# Mutating a minibinder against RuvA

The target is the Holliday junction branch migration complex subunit RuvA, from Actinomycetota.

Target sequence: MIAFVKGILTEISALGAVVDVGGVGMNLLTSANALKGKKVGDQVQVPTVMVVREDHMTLYGFADANEKEMFLLLQTVSGIGPRMALNAISVMGEQKLNNAIANSDIGSLTSVPGIGKKGAQRLILELSDKIATPRNMSNASWRESLITALVGLGWNRKDAAMAAEQVETPENEADLSDSLRSALKILSKSR

Starting binder sequence: GLDIEKLVESFNTKDFEVTLEKVEEKDNWYDVTIRIRSKNPRKKPKEFYELMGVIHNGYIVLVDDEYIELSDGSAIIEIYVLKP

Backbone model:
Amino acid sequence: MIAFVKGILTEISALGAVVDVGGVGMNLLTSANALKGKKVGDQVQVPTVMVVREDHMTLYGFADANEKEMFLLLQTVSGIGPRMALNAISVMGEQKLNNAIANSDIGSLTSVPGIGKKGAQRLILELSDKIATPRNMSNASWRESLITALVGLGWNRKDAAMAAEQVETPENEADLSDSLRSALKILSKSR
Amino acid sequence: GLDIEKLVESFNTKDFEVTLEKVEEKDNWYDVTIRIRSKNPRKKPKEFYELMGVIHNGYIVLVDDEYIELSDGSAIIEIYVLKP
């Protein structure tokens, strides 16, 4: 198993990418974003998964560890092969894909060529309990979750949004509970 | 525009002939059927299919998991070419 390759990017073509690892040319099939901002001659380090079949081996490459983990997770679903997993990641990205599964967003999942309504339903059914709620802590995404939670507790949306704006962006999902606690203190503050 | 015929023509290599069989335009991508024929008797079309990457000349080309080998030794595969 090859967990990553590190070396000089020597080719980018219709037949994938080649990384020269100490004199060994490694063919990679990469996601659409794996080599973003890279050009031939650059030094790269690419997280990889080797997929072994009866008469060949294919080395898939990713932008980061999150894409790699999603690639592996998607293939646990019946009917999802490595090409389909790579396609989904390339079209939506790991973050949007994770969120679509978590939120049962069939419409977003069917935007991937080759994933129909039944395939999207299967993805949601089989993966919804194996993914975390929002993995990416972008300011917009986690603040909307925080606002929604505060509104669900009975605060009006205007006050909830104001309190959420004053709370620091958490680094991960576990910190969201602390963010909620902080926002509640702001909202309940009377003096 | 994107010229699907020219794009598929660019897939040709010394060992593999790639021809366009069918194009169907969708809202956000093209469904494209291609035929792969080996020009080298020691290489099978499956070798080309297994190496096809996602980025081709600045376009995103997605390759379907289904690979169909025909009795004459050529192969048919589906690809999806995203509109810019």

All structures and binding outcomes described here are computed predictions, not measurements.

## 1. G53V and L62A

The binder mutations G53V and L62A are predicted to bind far worse than the parent (the best design so far, here the starting one). In the parent, loop residue G53 makes a backbone hydrogen bond with target A14, and L62 rests on target N87 and P113. The mutant cannot be placed reliably. Valine may crowd the loop, and alanine may leave a gap.

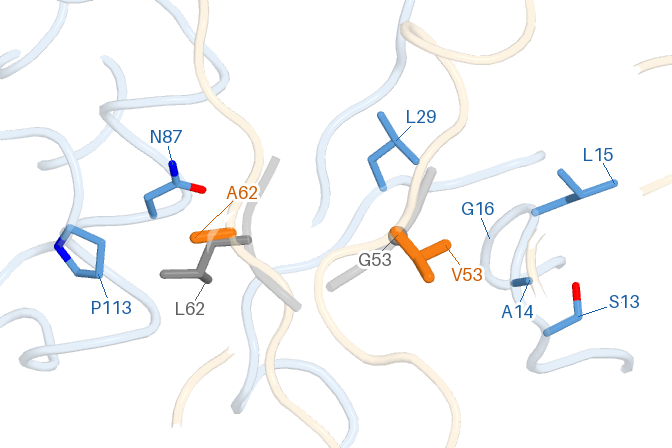
G53V and L62A near target A14, N87 and P113, with old side chains gray, new ones orange and target residues blue. In every panel, a dashed line is a polar contact in that particular model; the text goes by what most predictions agree on, which may be fewer bonds.

## 2. W29M and D65R

W29M with D65R is strongly disfavored by the calculation. The parent's W29 lies against target P113, while loop residue D65 hydrogen-bonds to the backbone of target G81, R83 and M84. No dependable complex emerges, but arginine plausibly suits neither those backbone NH groups nor the positive R83.

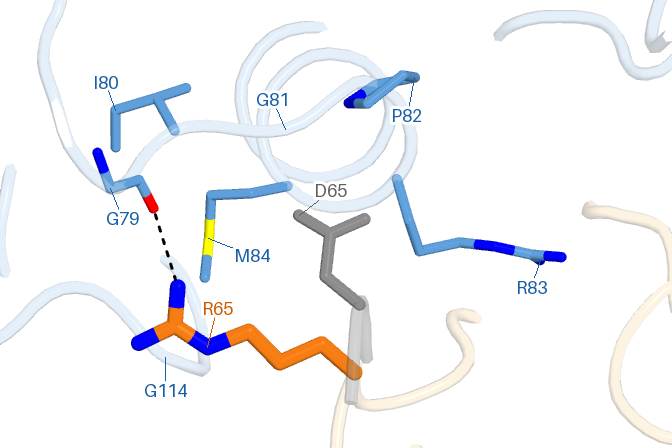
D65R beside target G81, R83 and M84.

## 3. M52E and V54T

With M52E and V54T, the modelled interface deteriorates sharply. In the parent's loop, the M52 backbone hydrogen-bonds to target R83, and V54 meets target A32 and L86. The mutant's position is uncertain, though polar side chains probably fit this greasy patch poorly.

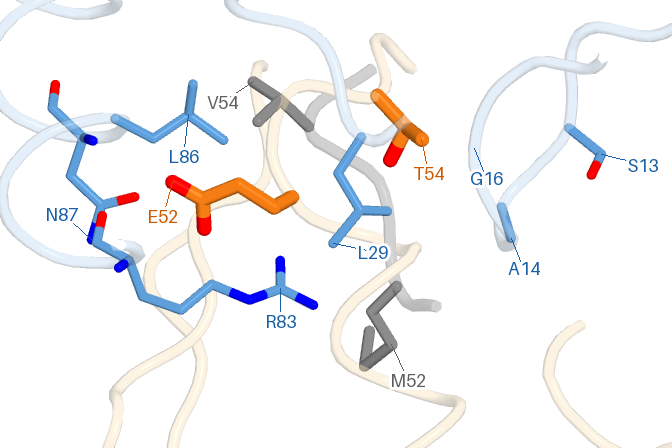
M52E and V54T, overlaid on the parent's pose, near target L29, R83 and L86.

## 4. M52P and H56V

M52P and H56V make the design less likely to bind, by the model. The parent's loop reaches target R83 through the M52 backbone and target A14 through binder H56. Proline could distort this loop, but there is no trustworthy mutant pose to confirm it.

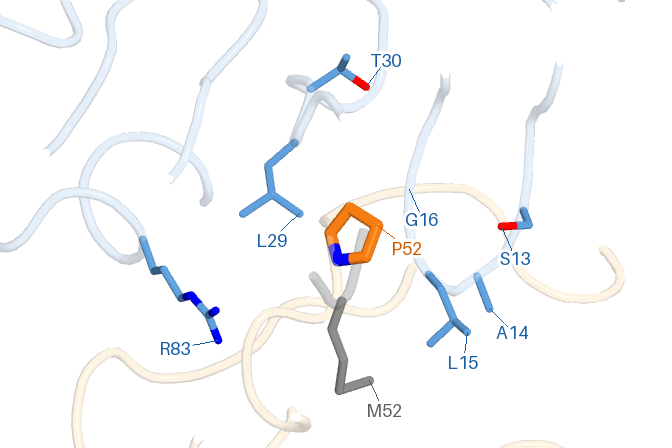
M52P near target A14, G16 and R83.

## 5. W29H and D65N

The predicted effect of W29H with D65N is roughly neutral, so the parent stays. H29 keeps tryptophan's contact with target P113. N65 loses aspartate's hydrogen bonds and only grazes target R83. The contacts do not explain why this loss costs so little.

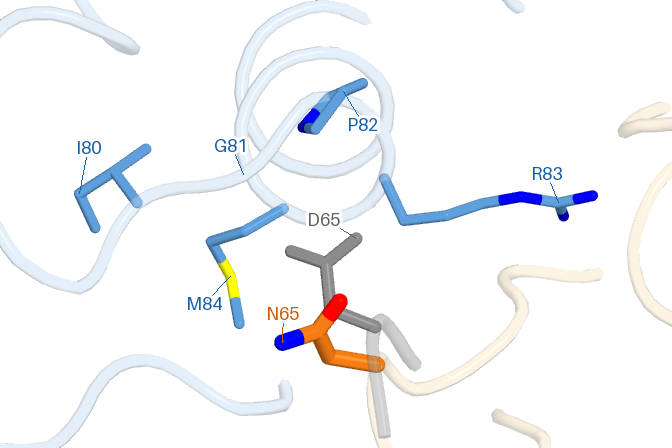
D65N beside target G81, R83 and M84.

## 6. Y49D and D65I

Y49D and D65I have a strongly negative predicted effect. In the parent, helix residue Y49 hydrogen-bonds through its backbone to target R83, and D65 engages the nearby target backbone. The mutant finds no convincing placement. Isoleucine's side chain cannot accept hydrogen bonds, and aspartate may unsettle the helix.

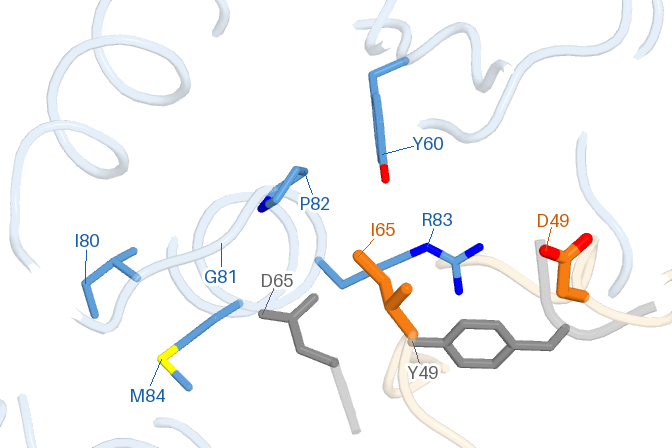
Y49D and D65I around target G81, P82, R83 and M84.

## 7. M52R and V63I

The design carrying M52R and V63I is predicted to bind far worse. Both original residues contact target R83, and the backbone of strand residue V63 also hydrogen-bonds to target N87. Repulsion from R83 or added bulk could be responsible, although the mutant complex is too uncertain to tell.

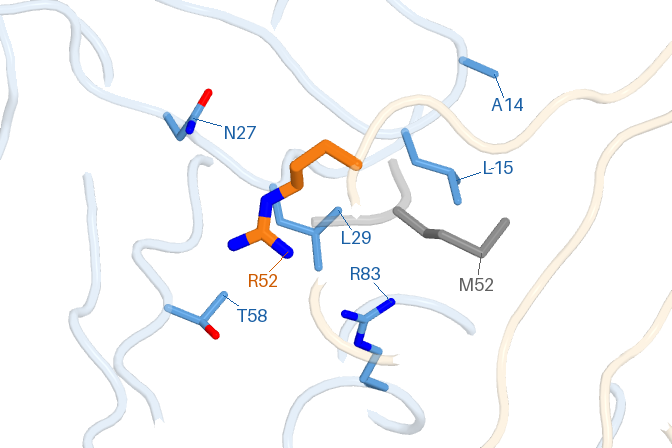
M52R near target N27, L29 and R83.

## 8. I55Y and Y80R

The calculation heavily disfavors I55Y with Y80R. The parent's I55, in a loop, touches target A32, and its Y80, on a strand, covers target P113. No reliable pose results. Tyrosine may be too large at the first site, or a charge unwelcome at the second.

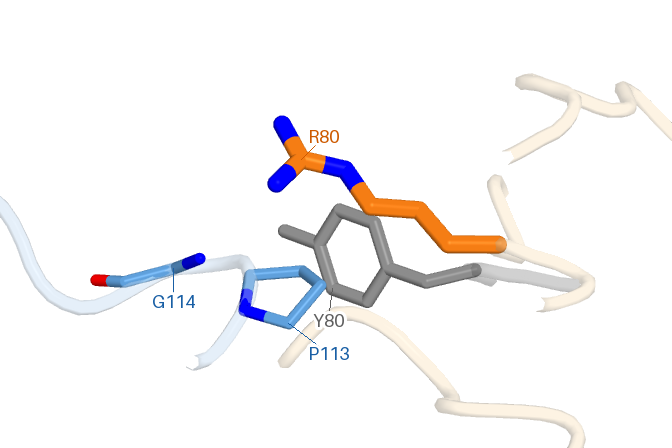
Y80R beside target P113 and G114.

## 9. E50R and D65E

With E50R and D65E, the modelled interface improves, and both are carried forward. Helix residue E50 sits near the like charge of target D55; R50 forms a salt bridge there instead, and still lies against target H56 despite losing a hydrogen bond to it. E65 keeps hydrogen bonds to the backbone of target R83 and M84. Turning repulsion into attraction is the likeliest explanation, though neither mutation is tested alone.

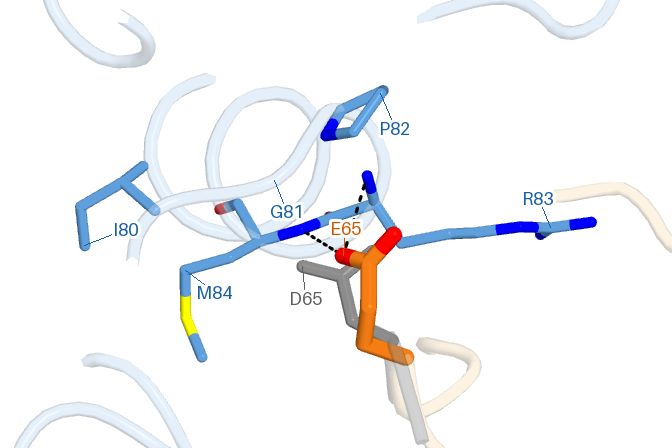
D65E beside target G81, R83 and M84.

## 10. K46E and F48R

K46E with F48R is predicted to bind worse than the new parent. On the binder's helix, K46 just brushes target D55, whereas E46 brings a like charge close. R48 still touches target L15, but is probably a poorer partner for leucine than phenylalanine is.

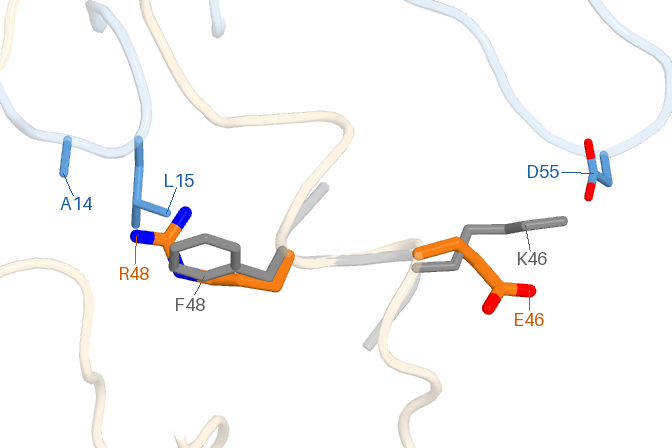
K46E and F48R near target L15 and D55.

## 11. L62G and E78Q

The predicted effect of L62G and E78Q is negative. L62 rests on target N87 and P113, whereas G62 scarcely reaches N87. Binder position 78 makes no lasting contact before or after, so lost packing, or a strand loosened by glycine, seems the likelier cause.

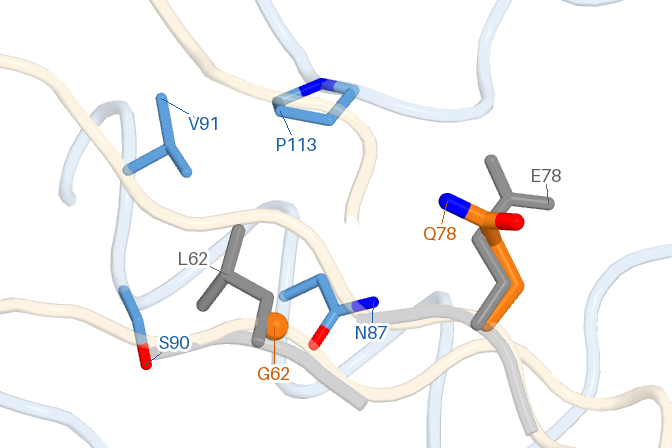
L62G and E78Q with target N87, V91 and P113.

## 12. L51N and L62G

L51N with L62G is much less likely to bind, by the model. The parent's helix residue L51 meets target L15 and shares a backbone hydrogen bond with target G16. The mutant cannot be docked with confidence. The drop exceeds that in trial 11, which also has L62G, suggesting that polar asparagine adds its own cost.

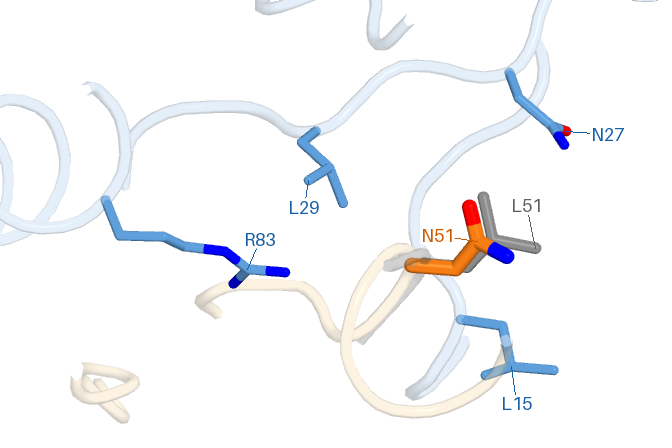
L51N near target L15, N27 and L29.

## 13. F48W and V63K

F48W and V63K are strongly disfavored by the calculation. In the parent, F48 leans on target L15 and V63 on target R83. Lysine may repel that arginine, and tryptophan may be oversized, but no credible pose is available to check.

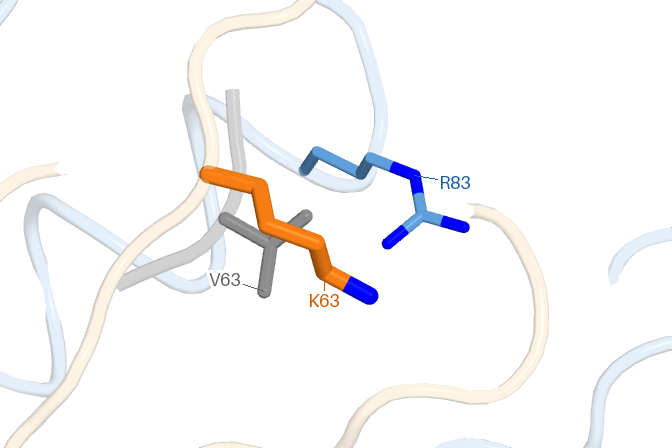
V63K beside target R83.

## 14. R42F and I55S

R42F with I55S is predicted to bind better and becomes the parent. Loop position 42 has no persistent target contact in either form, and S55 touches target A32 more lightly than I55 does. Elsewhere, binder F11 gains contact with target A14. The mutated residues' contacts do not explain the gain; the binder may settle differently.

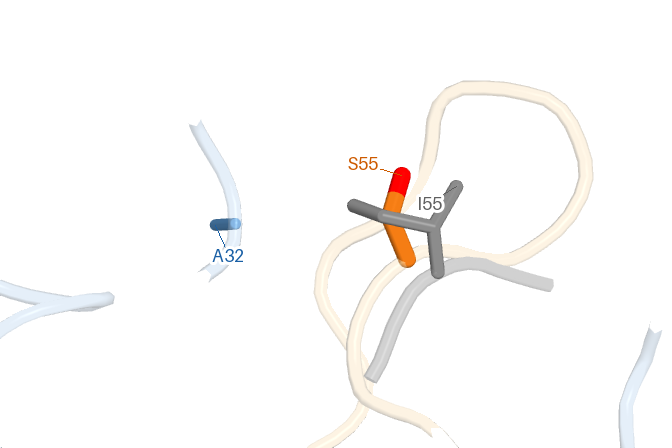
I55S beside target A32.

## 15. I60M and Y80F

I60M and Y80F are favored by the calculation, and both are kept. Where strand residue I60 meets only target A32, M60 also reaches S90 and V91. F80 preserves the ring contact with target P113, and binder L82 gains target V91. The pair appears to cover this largely nonpolar surface more fully.

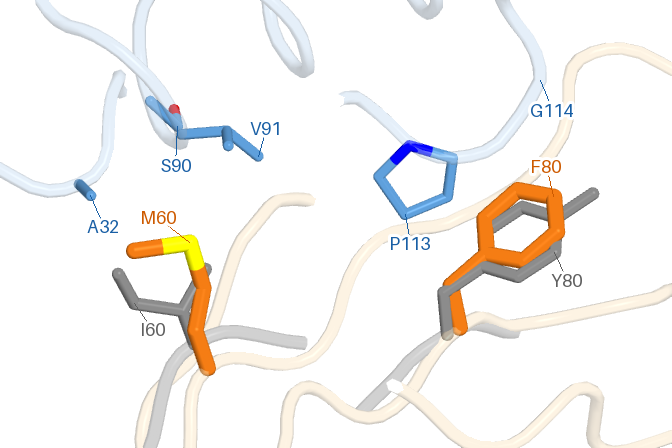
I60M and Y80F near target A32, S90, V91 and P113.

## 16. L51I and G53T

With L51I and G53T, the modelled interface deteriorates greatly. I51 retains target L15 but loses leucine's contact with N27 and backbone hydrogen bond with G16. Binder Y49 also loses a hydrogen bond to target R83. G53 only skims the target in this parent, while T53 presses on A14 and G16 and makes a backbone hydrogen bond with A14. Those additions may come at the expense of the neighbors' fit.

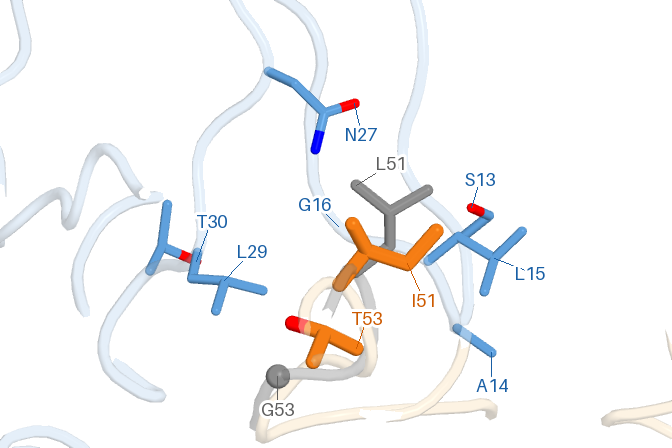
L51I and G53T near target A14, L15, G16 and N27.

## 17. F11Y and L51I

F11Y with L51I is predicted to bind worse, leaving the parent unchanged. Helix residue Y11 keeps phenylalanine's contact with target A14, which binder H56 now also touches. I51 again loses target N27 and G16, binder Y49 loses packing and a hydrogen bond with target R83, and binder V54 leaves target S90. The recurring losses suggest that isoleucine, branched close to the backbone, fits poorly here.

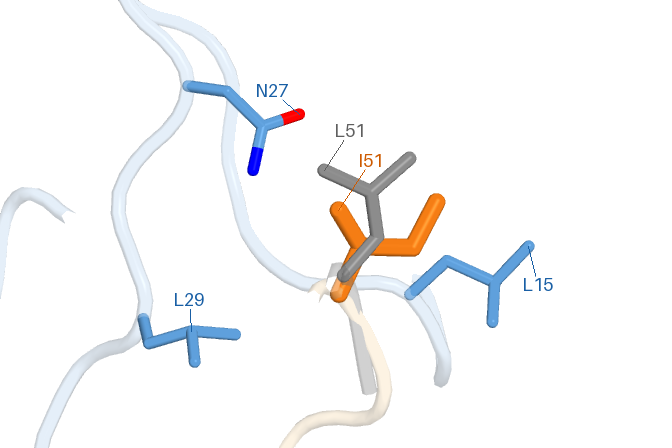
L51I near target L15, N27 and L29.

## The best design and what RuvA wants

The overall best design comes from trial 15. It carries R42F, E50R, I55S, I60M, D65E and Y80F, and is predicted to bind far better than the start.

Final binder sequence: GLDIEKLVESFNTKDFEVTLEKVEEKDNWYDVTIRIRSKNPFKKPKEFYRLMGVSHNGYMVLVDEEYIELSDGSAIIEIFVLKP

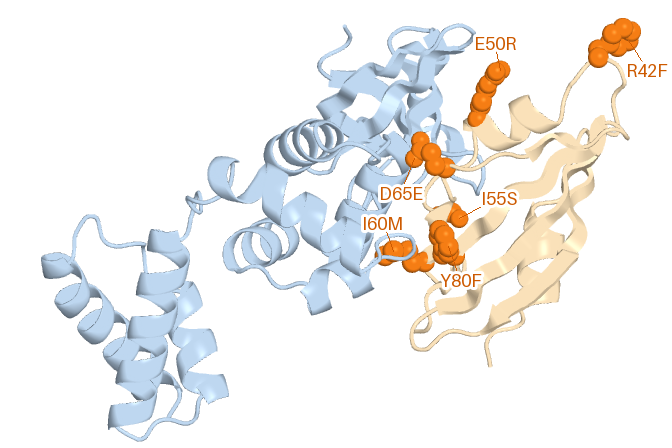
The final complex, with the target pale blue, the binder pale orange and the side chains that differ from the start as orange spheres.

Because the mutations come in pairs, preferences at single positions are inferences. The predictions favor nonpolar side chains over two target patches. Binder F11, F48 and L51 cover target A14, L15 and N27, with leucine preferred at 51 over isoleucine or asparagine. Binder V54, M60, L62, F80 and L82 span the surface from target A32 through V91 to P113, joined by a ring at binder position 29.

Among polar contacts, the predictions favor arginine at binder position 50, facing target D55, and a hydrogen-bond acceptor such as glutamate at 65, although asparagine appears tolerated there. The backbones of binder Y49, M52 and V63 hold target R83 and N87, and every variant that changes one of these three residues is disfavored.

The predictions argue against negative charge near target D55, positive charge at binder positions 52, 63 or 65 near target R83, branched residues in place of binder G53, and shortening binder L62.